# Minibinder design review: sigma factor 70 region 4

The target is the RNA polymerase sigma factor 70 region 4 type 2 domain-containing protein from Mycobacteriaceae.

Target sequence: MRSNKVVDVLTGLESINKDIAGLRLDGLSRTELYALIEHLDRVQNQLAALDQRLFGRLLSDPGSSPQQVARRLRISPGEAQRRLGRAAS

Starting minibinder sequence: NEEEEARLPELEEEVKRLIVEAAEYAAGDDPRFVRLVRRAMRGGTRRLKPLVKLVVMLDLAVKLLIAAEEGDPESFERSYRYLKALMNN

Predicted structure:
Amino acid sequence: MRSNKVVDVLTGLESINKDIAGLRLDGLSRTELYALIEHLDRVQNQLAALDQRLFGRLLSDPGSSPQQVARRLRISPGEAQRRLGRAAS
Amino acid sequence: NEEEEARLPELEEEVKRLIVEAAEYAAGDDPRFVRLVRRAMRGGTRRLKPLVKLVVMLDLAVKLLIAAEEGDPESFERSYRYLKALMNN
């Protein structure tokens, strides 16, 4: 099932991600640093857009409320409503 | 152990090829980033390899999630295959 594969991938990324604190950027030229930063920025923007769509689906579920979502995600109810507004645009 | 030592050169070359191939699939229209990936794999900047691998995996994970959202099974499975190979190596 696709959802099991998605969870597997996200779990694997979390395992690798905890090593980031020790990473060193020695040996990158200025041009290479920009290439890395700009690529990461594109990935972050795509992820943010996807997150907005997923968040909107969650709040549109008849069994969900902004308060339940806010509590589960540990954000304010106002933030939950603002994110839903961005997901609809 | 001796089995791991005998396999290390083959695995290292396989991982290098996989990371470059995955980067070309995920970001083929970003030649500066792909060039950075190729340089990181050549060994002169071995401390950069974990960072580059993580960035490629993040890119693939976003691609996989977008494919799931859009109902594109070919893109989903291709991204998943690269991700699983990279997570296991």
């Amino acid at each position: 099932m696709r959802s099991n594969k998605v969870v597997d991938v996200l779990t694997g990324l979390e395992s690798i991600n905890k090593d980031i604190a020790g990473l060193r950027l020695d040996g990158l030229s200025r041009t290479e640093l920009y290439a890395l930063i700009e690529h990461l920025d594109r990935v972050q923007n795509q992820l943010a857009a996807l997150d907005q769509r997923l968040f909107g689906r969650l709040l549109s579920d008849p069994g969900s409320s902004p308060q339940q979502v806010a509590r589960r995600l540990r954000i304010s109810p106002g933030e939950a409503q603002r994110r839903l507004g961005r997901a609809a645009s | 152990n001796e089995e791991e030592e005998a396999r290390l050169p083959e695995l290292e070359e396989e991982v290098k090829r996989l990371i470059v191939e995955a980067a070309e699939y995920a970001a083929g229209d970003d030649p500066r980033f792909v060039r950075l990936v190729r340089r990181a794999m050549r060994g002169g900047t071995r401390r950069l390899k974990p960072l580059v691998k993580l960035v490629v995996m993040l890119d693939l994970a976003v691609k996989l999630l977008i494919a799931a959202e859009e109902g594109d099974p070919e893109s989903f499975e291709r991204s998943y295959r690269y991700l699983k190979a990279l997570m296991n190596n």

All structures and effects on binding here are a computational model's informed guesses, and none has been measured.

## Asp59Lys/Tyr80Gln

In the starting binder, Asp59 on helix 3 hydrogen-bonds to target His39 and touches Val43. Binder Tyr80, on helix 4, lies against target Lys5 and Val9 and hydrogen-bonds to Asp8. Predicted binding after Asp59Lys/Tyr80Gln is sharply reduced. The model cannot place this candidate reliably, and either the charge reversal or the missing ring could be responsible. The starting sequence remains the working design.

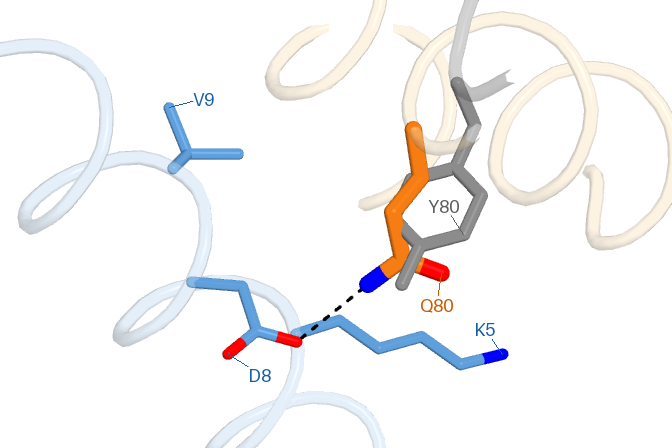
Tyr80Gln, with the old side chain in gray, the new one in orange and target Lys5, Asp8 and Val9 in blue. These views use one predicted model apiece and draw its polar contacts as dashes; only those that persist from model to model count as bonds in the text.

## Leu58Phe/Leu65Ile

Both leucines sit on binder helix 3, where Leu58 meets target Leu13 and Val43, and Leu65 meets target Leu50. Given Leu58Phe/Leu65Ile, the model expects essentially unaltered binding. The phenylalanine keeps target Leu13 but loses Val43, while the isoleucine keeps Leu50 and adds Val6. This looks like an even trade of hydrophobic contacts, and neither edit is carried forward.

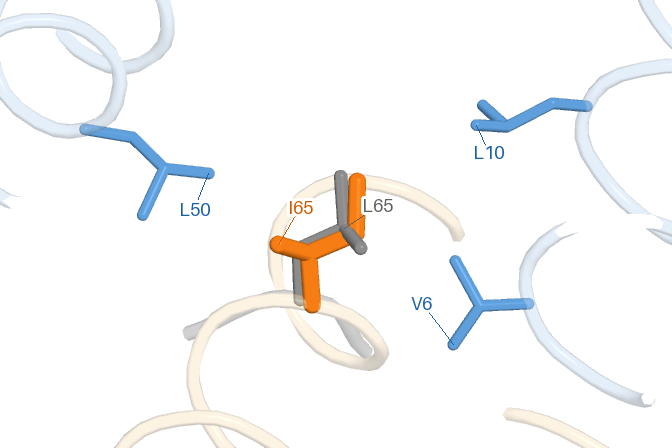
Leu65Ile beside target Val6, Leu10 and Leu50.

## Leu58Lys

This candidate changes only binder Leu58, the neighbor of target Leu13 and Val43. The predicted effect of Leu58Lys on binding is favorable. Lysine keeps those contacts, reaches target Ile20 and hydrogen-bonds to Asn17, although binder Tyr80 and Lys84 lose their polar links to target Asp8. Its long carbon chain probably stands in for leucine while its amine finds a polar partner beside the hydrophobic patch. Leu58Lys enters the working design.

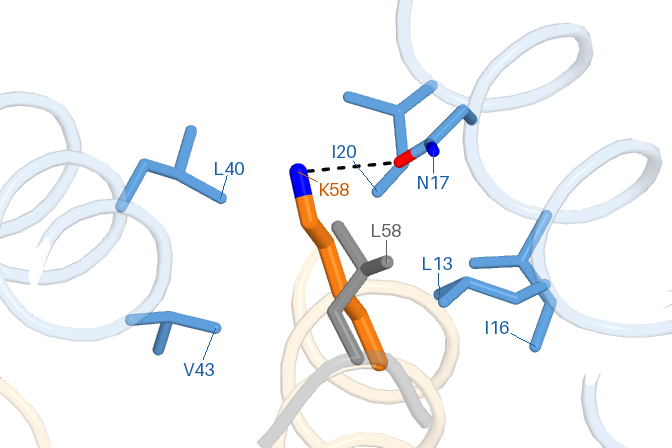
Leu58Lys among target Leu13, Ile16, Asn17, Ile20, Leu40 and Val43.

## Thr45Lys/Tyr80Gln

Thr45, in a binder loop, only grazes target Asp26 and Gly27, while binder Tyr80 still rests on target Lys5 and Val9. Judged against the working design, the computed effect of Thr45Lys/Tyr80Gln is a large reduction in binding. No dependable complex emerges, and the edits are dropped. Tyr80Gln is shared with the first candidate, which suggests that the ring matters, though neither candidate isolates it.

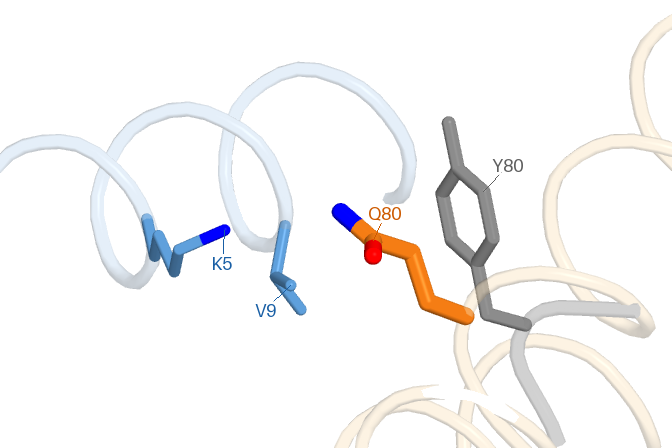
Tyr80Gln next to target Lys5 and Val9.

## Val62Leu/Leu65Phe

On binder helix 3, Val62 contacts target Val43, Gln46 and Leu47, and Leu65 contacts target Val9, Leu10 and Leu50. As modeled, Val62Leu/Leu65Phe appears to impair binding severely. The new leucine loses target Val43, and the phenylalanine exchanges Val9 for Val6. Both side chains grow, so this stretch may have little room for added bulk. The working design stands.

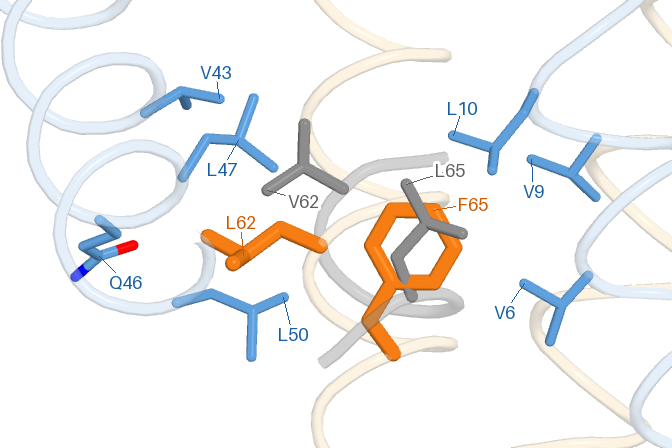
Val62Leu/Leu65Phe facing target Val6, Val9, Leu10, Val43, Gln46, Leu47 and Leu50.

## Glu77Asp/Leu83Gly

On binder helix 4, Glu77 forms a salt bridge with target Lys5, and Leu83 leans on target Val9. Binding after Glu77Asp/Leu83Gly is predicted to fall steeply. Neither replacement holds a lasting contact with the target. Aspartate may be too short for the bridge, while glycine removes a hydrophobic side chain and could loosen the helix. Neither edit is kept.

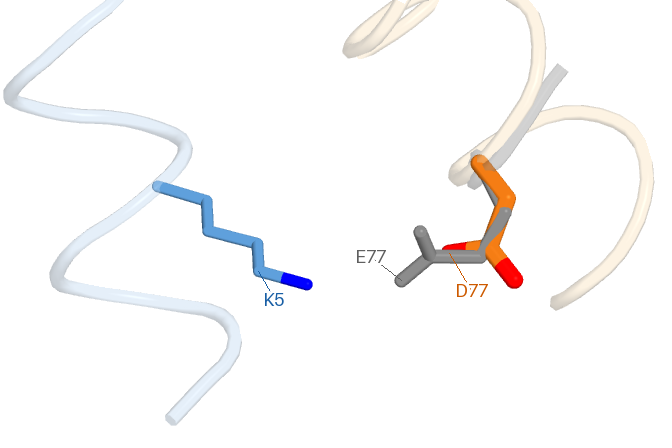
Glu77Asp with target Lys5.

## Leu65Trp/Glu69Asp

Binder Leu65 sits among target Val9, Leu10 and Leu50. A turn further on, binder Glu69 touches target Leu50, forms salt bridges with Arg53 and Arg57, and shares a backbone hydrogen bond with Arg57. Given Leu65Trp/Glu69Asp, the model expects greatly diminished binding. It settles on no trustworthy arrangement, so crowding by tryptophan and the shorter reach of aspartate are only possible explanations. The candidate is set aside.

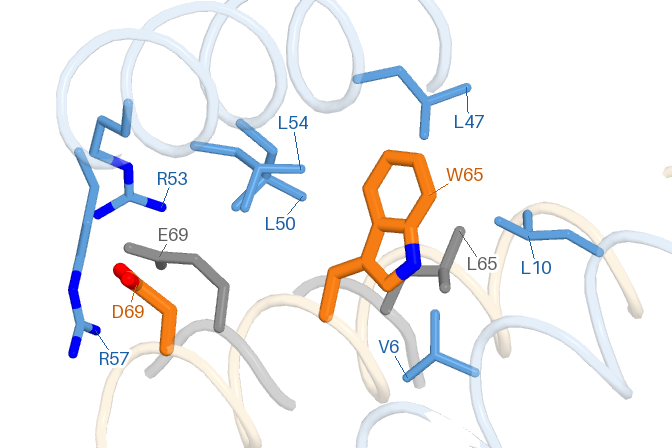
Leu65Trp/Glu69Asp near target Val6, Leu10, Leu50, Arg53 and Arg57.

## Arg32His/Pro73Glu

Arg32, on binder helix 2, touches target Ala35 and pairs with Glu38, while Pro73 on binder helix 4 just brushes target Arg2. The computed effect of Arg32His/Pro73Glu on binding is favorable. Histidine gives up the Glu38 bridge and scarcely reaches Ala35, but the glutamate forms a salt bridge with Arg2. Binder Leu36 also gains contact with target Ala35 and Leu36. The new charge pair may contribute, though the edits cannot be credited separately. Both join the working design.

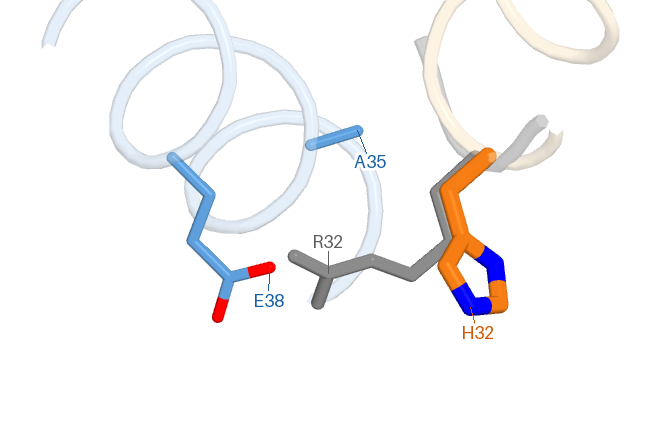
Arg32His beside target Ala35 and Glu38.

## Leu48Trp/Glu70Tyr

At opposite ends of binder helix 3, Leu48 lightly touches target Leu28 and Glu32, and Glu70 skims target Arg53. Relative to the working design, Leu48Trp/Glu70Tyr brings a large predicted reduction in binding. Tryptophan settles against target Leu28, tyrosine finds no stable partner, and binder Leu54 shifts from target Asp19 and Leu23 to Ile16. The larger rings may alter how the helix sits. The edits are not retained.

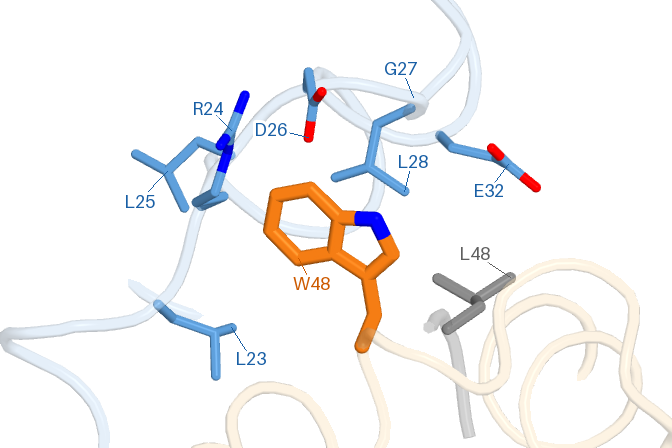
Leu48Trp with target Leu23 through Leu28 and Glu32.

## Asp30Glu/Lys58Leu

Asp30, in a binder loop, hydrogen-bonds to target His39 and forms a salt bridge with Arg42. Binder Lys58 bonds to target Asn17 and lies along Ile20 and Val43. The modeled Asp30Glu/Lys58Leu candidate appears to bind much more weakly. Glutamate reproduces the aspartate's contacts, whereas leucine loses the Asn17 bond and makes only marginal contact with target Leu13 and Val43. The earlier single edit makes the loss of lysine the likelier cause. The working design is unchanged.

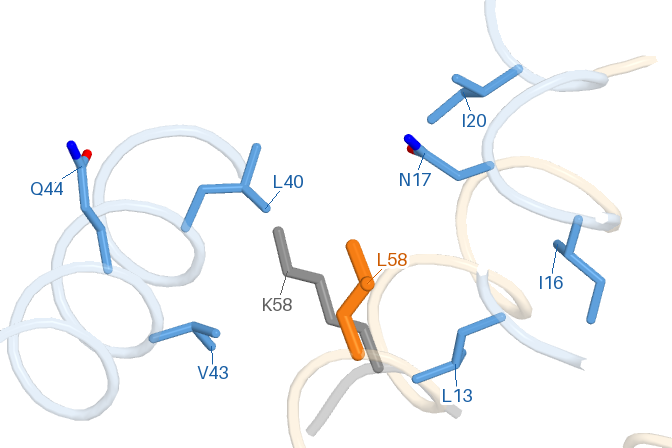
Lys58Leu among target Leu13, Asn17, Ile20 and Val43.

## Lys58Trp/Ile66Ser

Here binder Lys58, the partner of target Asn17, Ile20 and Val43, changes along with binder Ile66, which covers target Leu50. Expected binding after Lys58Trp/Ile66Ser is greatly reduced. Tryptophan touches target Leu13 and still hydrogen-bonds to Asn17, but loses Ile20 and Val43. Serine leaves Leu50 and hardly reaches target Arg53. A bond to Asn17 apparently cannot make up for the other changes, and both edits are dropped.

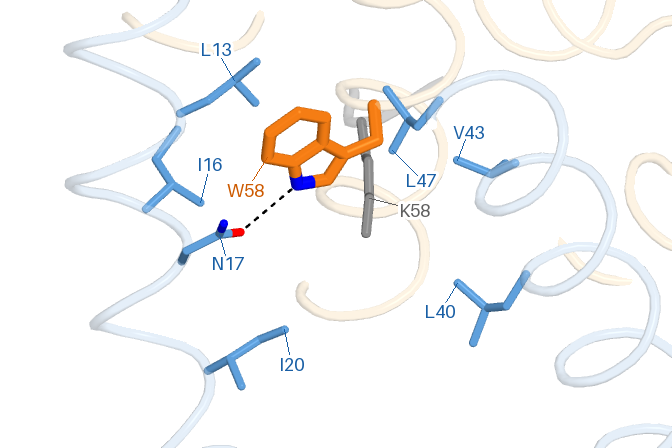
Lys58Trp surrounded by target Leu13, Asn17, Ile20, Val43 and Leu47.

## Ala27Val

Ala27, on binder helix 1, makes only glancing contact with target His39. Given Ala27Val, the model expects far weaker binding. The binder's placement becomes uncertain, leaving no contacts to explain the result. A branched side chain might crowd His39 or disturb the binder's own helices. Alanine stays.

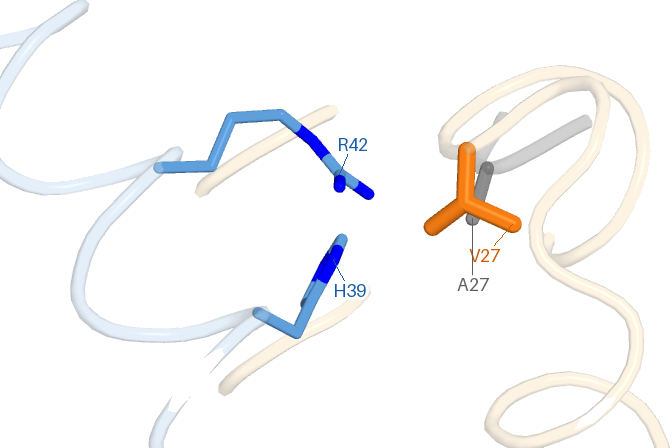
Ala27Val near target His39 and Arg42.

## Arg39His/Glu69Trp

Arg39, on binder helix 2, forms a salt bridge with target Glu32, and binder Glu69 pairs with target Arg53 and Arg57. The predicted effect of Arg39His/Glu69Trp on binding is strongly detrimental. Histidine only grazes Glu32, while tryptophan spreads across target Leu50, Arg53, Leu54 and Arg57. That broad contact probably does not repay the salt bridges lost at both sites. Neither edit goes forward.

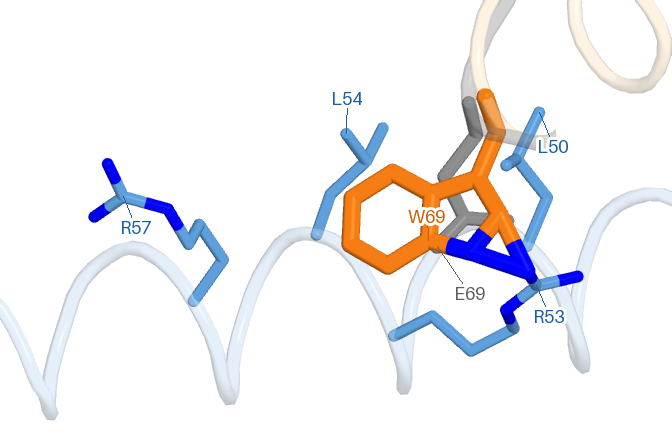
Glu69Trp against target Leu50, Arg53, Leu54 and Arg57.

## Lys53Tyr

Lys53 lies on binder helix 3 and has no persistent contact with the target. Judged against the working design, the computed effect of Lys53Tyr on binding is about neutral. Tyrosine finds no partner either, which suggests that the position lies outside the binding surface. The working design keeps lysine.

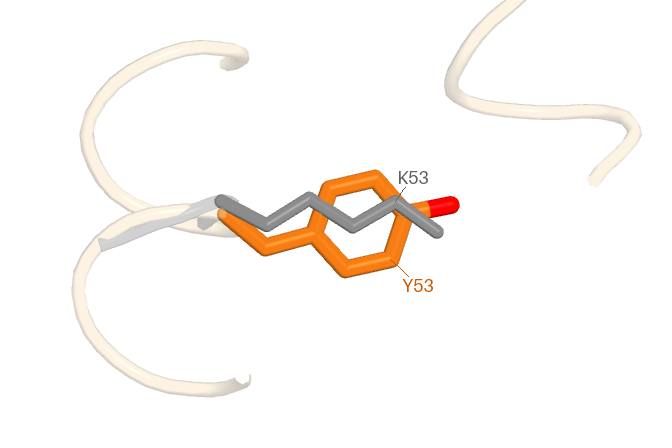
Lys53Tyr, with no target residue near enough to draw.

## Leu36Lys/Ala68Glu

Binder Leu36, on helix 2, nestles against the target's Glu32, Ala35 and Leu36. Binder Ala68, on helix 3, is just within reach of target Arg2 and Val6. In the model, Leu36Lys/Ala68Glu appears to impair binding heavily. No reliable bound structure results, so the cause is uncertain, but placing charges against partly hydrophobic surfaces may outweigh any new charge pairing. The candidate is discarded.

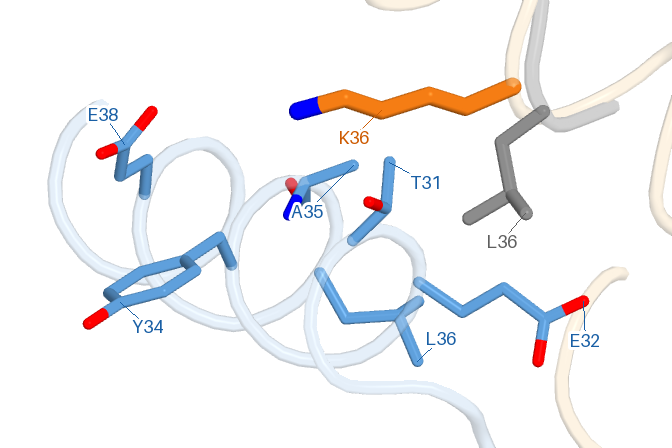
Leu36Lys laid onto the earlier design's pose, near target Glu32, Ala35, Leu36 and Glu38.

## Lys58Ile/Glu69Ile

Binder Lys58 directs its amine to target Asn17, and binder Glu69 its carboxylate to target Arg53 and Arg57. Predicted binding after Lys58Ile/Glu69Ile is reduced. Binder Ile58 touches target Ile16, and binder Ile69 touches target Leu50 and Leu54. Both find hydrophobic neighbors, but these seem a poor exchange for the hydrogen bonds and salt bridges. The charged residues are retained.

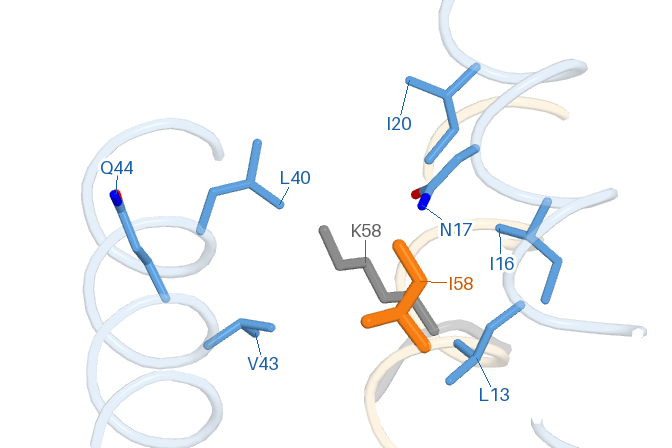
Lys58Ile with target Leu13, Ile16, Asn17, Ile20 and Val43.

## Lys58Leu/Phe76Trp

Binder Lys58 spans target Asn17, Ile20 and Val43, while Phe76 on binder helix 4 rests against target Arg2, Lys5 and Val6. Given Lys58Leu/Phe76Trp, the model expects much diminished binding. Of those partners, leucine keeps only Val43 and tryptophan only Lys5. The result again fits a preference for lysine at position 58, and the larger ring may also fit poorly. Neither edit is adopted.

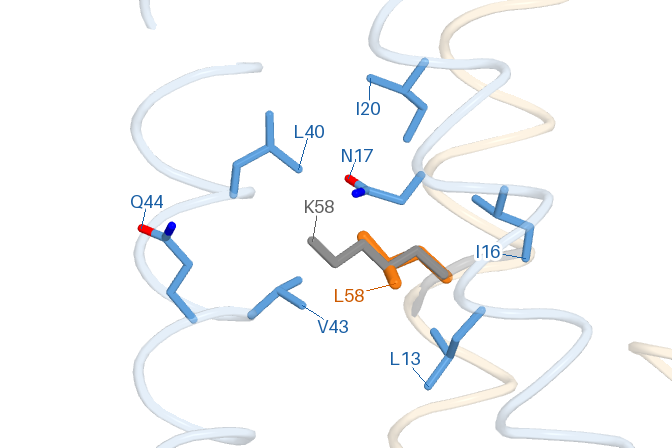
Lys58Leu beside target Leu13, Asn17, Ile20, Leu40 and Val43.

## Asp59Ser/Leu64Ala

On binder helix 3, Asp59 hydrogen-bonds to target His39 and touches Val43, while Leu64 contacts target Val9. The predicted effect of Asp59Ser/Leu64Ala on binding is favorable. Serine keeps the His39 bond without touching Val43, and alanine still meets Val9. Binder Phe76 gains contact with target Val9, and binder Tyr80 with target Asp8. Smaller side chains may let the helices settle closer, or serine may avoid the cost of burying a charge, but neither edit is tested alone. Both enter the working design.

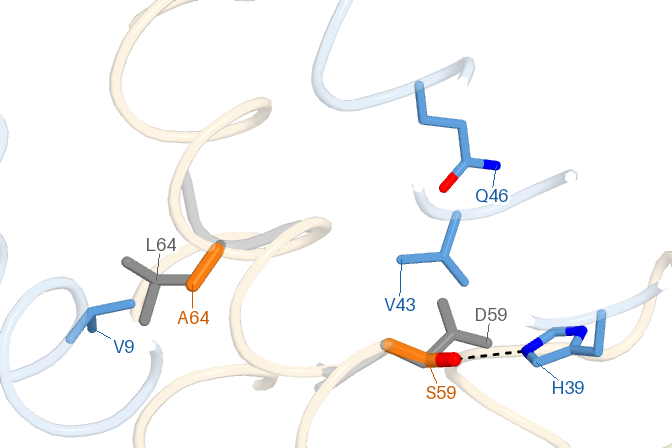
Asp59Ser/Leu64Ala with target Val9, His39, Val43 and Gln46.

## Arg32His/Leu58Lys/Asp59Ser/Leu64Ala/Pro73Glu

The best design overall combines these edits. Its modeled interface is confident, and it is predicted to bind far better than the starting sequence.

Final sequence: NEEEEARLPELEEEVKRLIVEAAEYAAGDDPHFVRLVRRAMRGGTRRLKPLVKLVVMKSLAVKALIAAEEGDEESFERSYRYLKALMNN

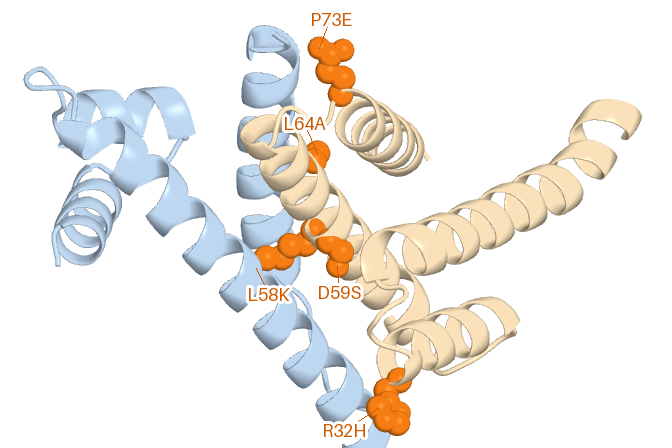
The final complex, with the target in pale blue, the binder in pale orange and side chains that differ from the start as orange spheres.

The predictions favor a mostly hydrophobic helix 3 as the core of the interface. Binder Leu51, Leu54, Val55, Met57, Val62, Leu65 and Ile66 cover a target surface that includes Val9, Ile16, Leu23, Leu40, Val43 and Leu50. Within that face, the best-supported choice is binder Lys58, whose long chain and polar tip suit target Ile20 and Asn17. A small hydrogen-bonding residue at binder position 59 and alanine at 64 are favored together. On helix 4, binder Phe76, Tyr80 and Leu83 supply aromatic and aliphatic cover around target Val9.

At the edges, the predictions favor complementary charges: binder Asp29 and Asp30 for target Arg42, binder Arg39 for target Glu32, binder Glu69 for target Arg53 and Arg57, binder Glu77 for target Lys5, and binder Lys84 for target Asp8. Binder His32 and Glu73 are favored as a pair, although the bridge to target Arg2 is not among the final model's contacts.

The predictions argue against valine at binder position 27 and against trading Lys58 for a hydrophobic residue. Less certainly, because the edits come in pairs, they also discourage added bulk at binder positions 48, 62, 65 and 76, lysine at 36 or 59, removal of the Tyr80 ring, and shortening or neutralizing Glu69.